# Side-chain swaps in a nanobody against a Bacillus VOC domain-containing protein

The target is a VOC domain-containing protein from Bacillus.

Target sequence: MNTLRAGIHHIEFWVANLEESISFYNKLFSIIGWRKLNEIAYSTGESEIYFKEVDEEIVRTLGPRHICYQAIHREVVEEVADFLSSTKVKVIRGPIEMNHYSEGYYTIDFYDPNGFIVEVAYTPNAEM

Starting nanobody, numbered sequentially along the chain: EVQLLESGGGEVQPGGSLRLSCAASGFTVSNSLMSWYRQAPGKQREWVSTIFRSGSTDYAESVKGRFTISRDNAKNTLYLQMSSLRAEDTAVYYCAKYNENSNTPWDGLYSWGQGTLVTVKP

Co-folded model of the target and the binder:
């Protein structure tokens, strides 16, 4: 892509155990259609996500409560749910329809291996 | 001081094999995330393979099943066994050490060797 657009260019996540996080996100991002760029990075072609391992030092800031990734088909949410059932992570809710958000909103929320809250949602009628 | 010295590059026919070595000093290879990268002329440097501290490995899709990363902890050396080589594998291959807790991504993410050239004849 040679045309620049407004948006989130990239996010760098700090994690305590890089290998564990990469093992999890290799699978999650493959299911939701992100390409693996290298051992610690993934992209859609529009945005990039990187993971960086940090020591046990705790840095406390107010920040996002969660991140929601777009599922491009309803079945992607089901595939994420199946993947999560094979892991130790805790599902918060779903898969579940949340029609009061928008018609056909279908979602799953869970903790990643670092305790960060992730959502994957199919949102066919969300108006942005 | 971290030093990485790659060797084992050369010319090879399509379908051939090569083994690259990366002799490391100034740190212990088994205590680090170690990777191979490559750069073809006029292209950006691209990730090839990684071995984690645990010994687990990961590969770029383009080389999976053909390349094997390994290490010899007694010799403090990283290896890349390449087989079924193709013309598109022609590149300078770099050994890389991941630098944890770097303050900036651009100057501290990896320590690099000088590279070794692999040429797969058309």
């Amino acid at each position: 892509m040679n045309t620049l657009r407004a948006g989130i260019h990239h996010i760098e996540f700090w994690v305590a155990n890089l290998e564990e996080s990469i093992s999890f996100y290799n699978k999650l991002f493959s299911i939701i259609g992100w390409r693996k760029l290298n051992e610690i990075a993934y992209s859609t072609g529009e945005s990039e996500i990187y993971f960086k391992e940090v020591d046990e030092e705790i840095v406390r800031t107010l920040g996002p409560r969660h991140i929601c990734y777009q599922a491009i088909h309803r079945e992607v949410v089901e595939e994420v749910a199946d993947f999560l059932s094979s892991t130790k992570v805790k599902v918060i809710r779903g898969p579940i329809e949340m029609n009061h958000y928008s018609e056909g909103y279908y979602t799953i929320d869970f903790y990643d291996p670092n305790g960060f809250i992730v959502e994957v949602a199919y949102t066919p009628n969300a108006e942005m | 001081e971290v030093q990485l010295l790659e060797s084992g590059g050369g010319e090879v026919q399509p379908g051939g094999s090569l083994r690259l070595s990366c002799a490391a000093s100034g740190f212990t290879v088994s205590n680090s995330l170690m990777s191979w990268y490559r750069q073809a002329p006029g292209k950006q440097r691209e990730w090839v393979s990684t071995i984690f501290r645990s010994g687990s490995t990961d590969y770029a899709e383009s080389v999976k099943g053909r390349f094997t990363i390994s290490r010899d902890n007694a010799k403090n050396t990283l290896y890349l066994q390449m087989s079924s080589l193709r013309a598109e594998d022609t590149a300078v291959y770099y050994c890389a050490k991941y630098n944890e807790n770097s303050n900036t991504p651009w100057d501290g993410l990896y320590s690099w060797g000088q590279g070794t050239l692999v040429t797969v004849k058309p």

All structures here are predicted, and every effect on binding is computed from their interfaces rather than measured.

## S35K and P105Y

In the starting nanobody, our first parent, S35 in CDR1 hydrogen-bonds to target E39, while P105 in CDR3 grazes target E12. With both swapped, computed binding drops sharply. The mutant has no reliable pose. Lysine may be too long for the space beside E39, but either swap could be responsible.

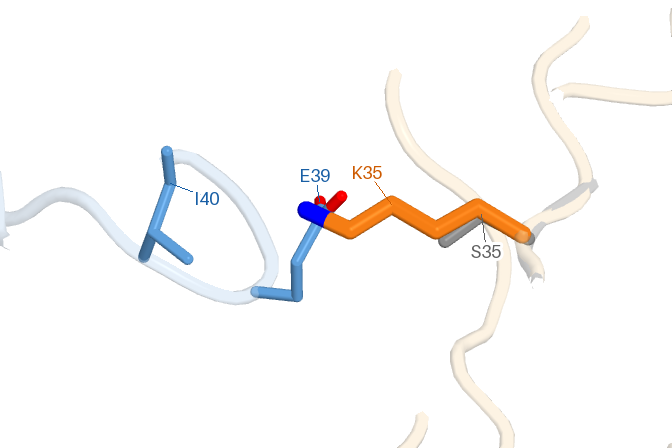
S35K laid onto the parent's pose near target E39 and I40, with the old side chain gray, the new one orange and target residues blue. Each close-up shows one of several predicted models, with close polar atoms joined by dashes; the discussion ignores those that don't recur across predictions.

## R53K

R53 in CDR2 forms a salt bridge with target E53. Lysine here is predicted to be harmless but no improvement, so the parent stays. K53 only skims target E19 and E53, while binder W106 gains packing against target Y50, which may offset the lost bridge.

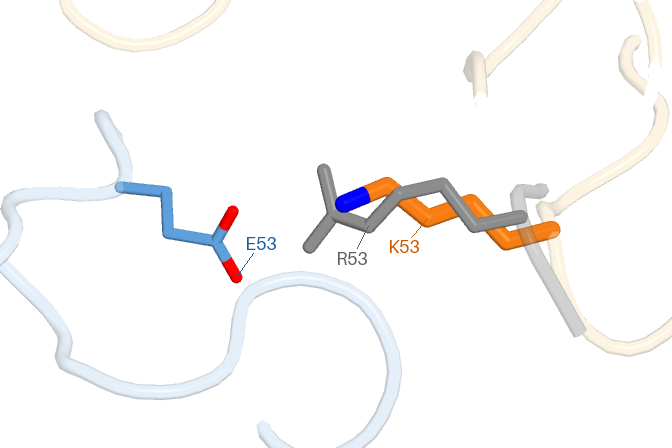
R53K beside target E53.

## L33I and F52L

L33 in CDR1 rests against target E39, and F52 in CDR2 against target E19 and I22. Swapping both leaves computed binding about level, and neither change is kept.

I33 now meets target L18, and L52 retains only E19. Binder R53 and S54 gain backbone hydrogen bonds to E19, and N101 reaches target D55, but S56 loses its bond to E19 and W47 its packing on E39. These gains and losses may cancel.

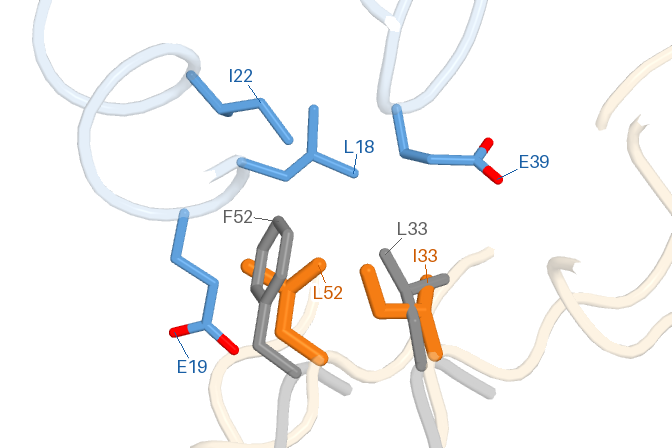
L33I and F52L with target L18, E19, I22 and E39.

## Y98H

Y98 in CDR3 lies against target L18. The calculation is indifferent to histidine here, and tyrosine stays. H98 makes only glancing contact with target E39 and I40, suggesting that the packing on L18 is not essential in this parent.

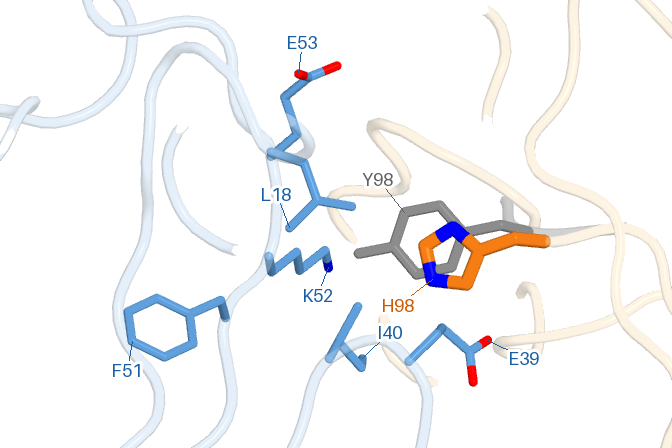
Y98H among target L18, E39, I40, F51, K52 and E53.

## S35H

This mutant changes only binder S35, the serine bonded to target E39. It is strongly disfavored by the calculation, and no dependable pose emerges. Histidine and lysine are both much larger than serine, so crowding would fit both results at this position.

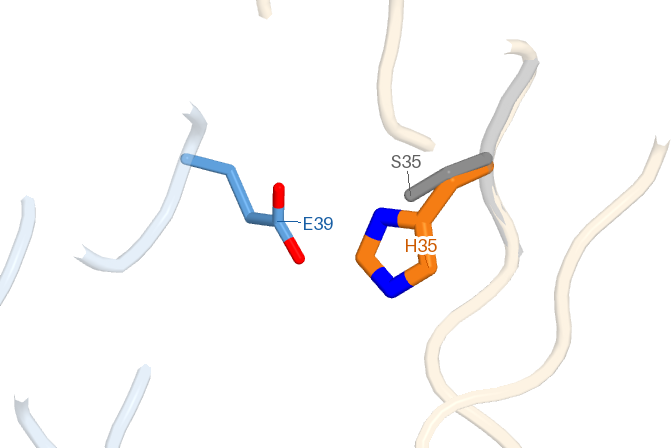
S35H next to target E39.

## T50Y

T50 in CDR2 also sits against target E39. Tyrosine is predicted to be harmful. The mutant cannot be placed with confidence, so its contacts offer no explanation, though a large ring may not fit where threonine does.

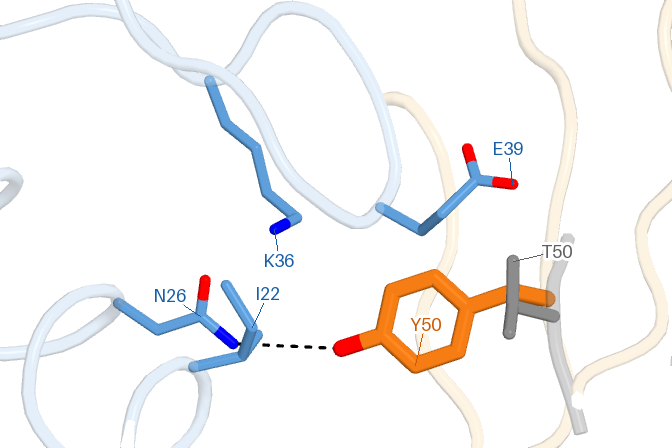
T50Y with target I22, N26, K36 and E39.

## S56K

S56 in CDR2 hydrogen-bonds to target E19. Computed binding hardly moves with lysine, and the parent stands. K56 merely brushes target E19 and S23. Placing a positive charge near a glutamate does not guarantee a salt bridge, since the geometry must also suit.

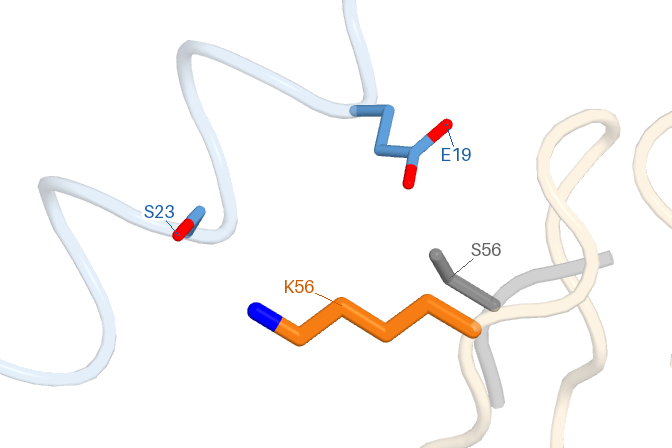
S56K near target E19 and S23.

## F52K

Here lysine replaces binder F52, whose ring covers target E19 and I22. Computed binding falls steeply, and the model finds no convincing pose. Leucine is tolerated alongside L33I, so the position probably needs a nonpolar side chain despite the nearby acid.

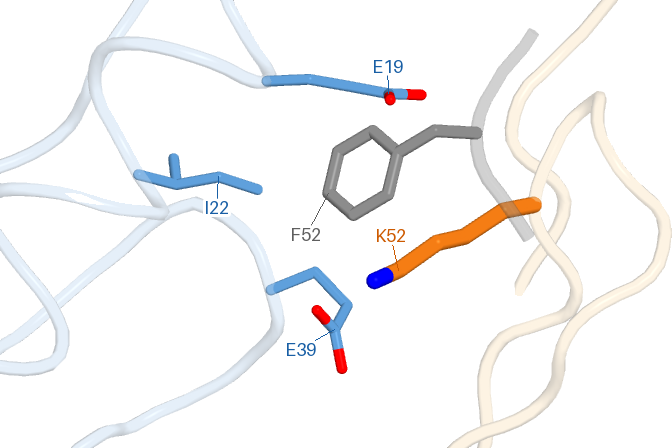
F52K with target E19, I22 and E39.

## E100K

E100 in CDR3 lies at the edge of contact with target E53. The charge reversal is favored by the calculation, and this mutant becomes the parent. K100 packs against E53 and forms salt bridges with target E53 and D55. The likely reason is that attraction replaces repulsion at this acidic patch.

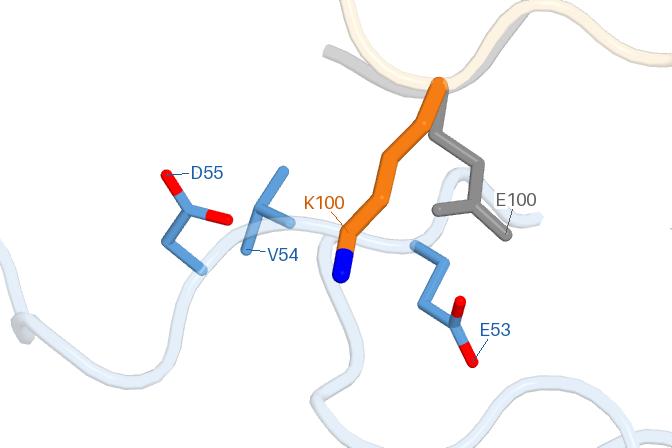
E100K beside target E53, V54 and D55.

## Y110R

Y110 in CDR3 leans on target E39 and hydrogen-bonds to it. With arginine, computed binding goes up, so Y110R joins E100K in the parent. R110 makes a salt bridge with E39, and binder S102 gains packing on target V54. Arginine can donate hydrogen bonds as tyrosine does, and its charge probably suits the carboxylate better.

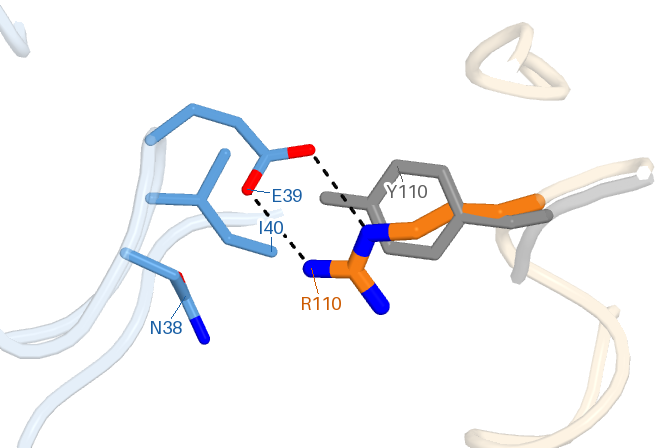
Y110R with target N38, E39 and I40.

## F52R and D58N

In CDR2, F52 contacts target E19 and I22, while D58 hydrogen-bonds to target N26 and pairs with the charge of target K36. The double swap is predicted to be very harmful and is dropped.

The nanobody now adopts a different pose. R52 forms salt bridges with target E78 and D82, and N58 hydrogen-bonds to target Y106 and the backbone of target P95. Losing the nonpolar ring, the charge pair or both may undermine the original pose. New salt bridges alone do not signal improvement.

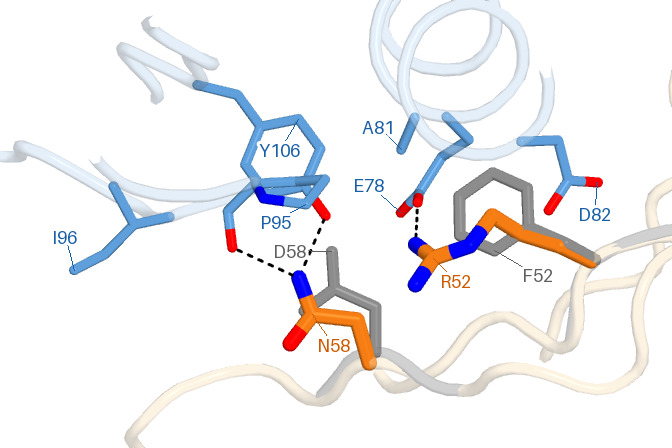
F52R and D58N, with the parent laid onto the mutant's pose, near target E78, A81, D82, P95, I96 and Y106.

## T104A

T104 in CDR3 uses its backbone to hydrogen-bond to target K52. Alanine makes little difference to computed binding and is not retained. A104 scarcely reaches K52, and binder S102 leaves target V54. Meanwhile binder N101 gains hydrogen bonds to target E53 and D55, so the loop seems to trade one attachment for another.

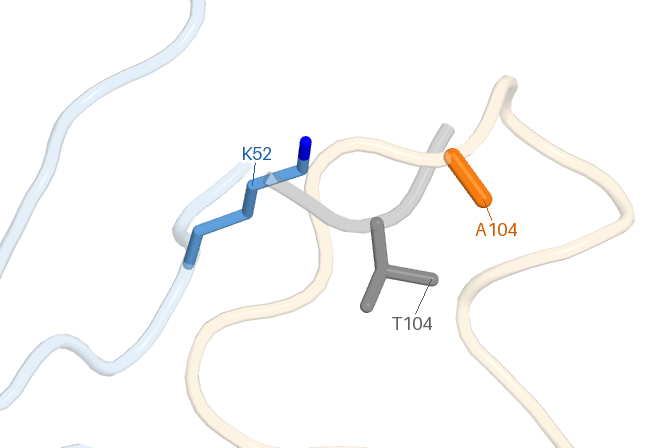
T104A beside target K52.

## L33M

In the current parent, binder L33 packs against target L18. Methionine is predicted to be neutral, so leucine remains. M33 touches both L18 and target E39, but the extra reach apparently adds little.

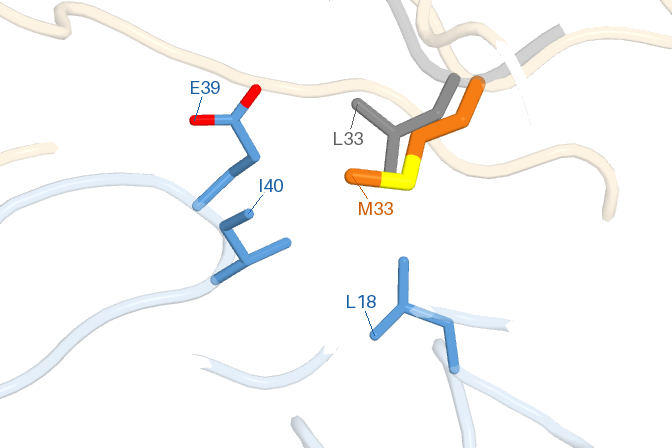
L33M with target L18, E39 and I40.

## L33I and N101G

Binder L33 rests on target L18, and N101 in CDR3 lightly touches target K52 and E53. Together the swaps are predicted to be helpful, and both enter the parent.

I33 keeps the L18 contact, G101 makes a backbone-to-backbone hydrogen bond with E53, and binder S35 loses its bond to target E39. Glycine's flexibility may help the backbones meet, but neither swap is tested alone, so the credit belongs to the pair.

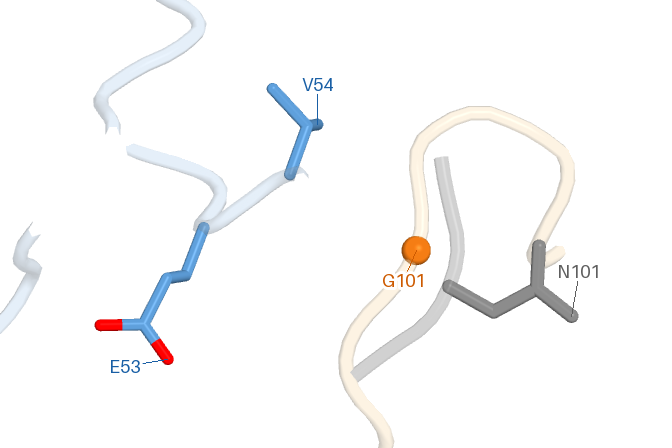
N101G near target E53 and V54.

## W106Y

W106 in CDR3 packs against target I40 and Y50. Computed binding is essentially unchanged with tyrosine, and tryptophan stays. The smaller ring keeps Y50 and exchanges the I40 contact for a hydrogen bond to target N38, plausibly an even trade.

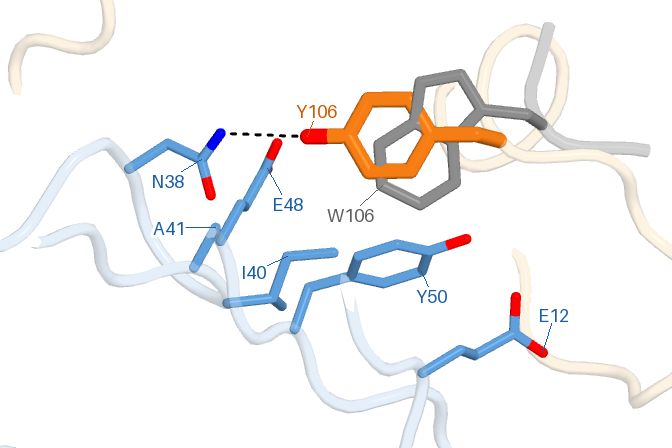
W106Y among target E12, N38, I40, A41, E48 and Y50.

## L33I, E100K, N101G and Y110R together

The best design of the series carries these four swaps. The calculation favors it far above the start, with moderate confidence in its interface.

Final sequence: EVQLLESGGGEVQPGGSLRLSCAASGFTVSNSIMSWYRQAPGKQREWVSTIFRSGSTDYAESVKGRFTISRDNAKNTLYLQMSSLRAEDTAVYYCAKYNKGSNTPWDGLRSWGQGTLVTVKP

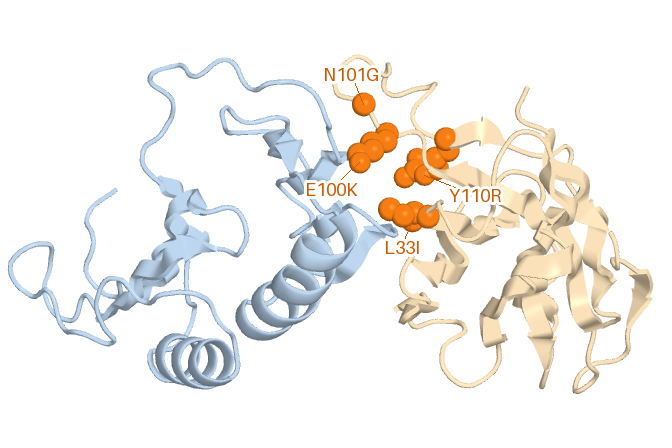
The whole final complex, with the target pale blue, the binder pale orange and side chains that differ from the start as orange spheres.

## What this target wants from a binder

The predictions favor well-placed positive charges in CDR3: binder K100 at target E53 and D55, and binder R110 at target E39. Binder Y37, W47 and T50 also surround E39. Small side chains are favored at binder positions 35 and 50, probably for fit, since the best design does without the S35 hydrogen bond.

The modelled nonpolar contacts place binder I33 and Y98 on target L18, F52 on target E19 and I22, and W106 on target I40 and Y50. These positions appear to tolerate broadly similar side chains. Among polar contacts, binder S54 and S56 offer hydroxyls to target E19, R53 pairs with target E53, and D58 holds target N26 and K36. The backbone of binder G101, S102 and T104 bonds to the target strand at K52 and E53, with glycine favored in combination with I33.

The predictions argue against bulk at binder positions 35 and 50 and against positive charge at position 52. Added charge is favored where it reaches a partner without giving up nonpolar cover or crowding the interface.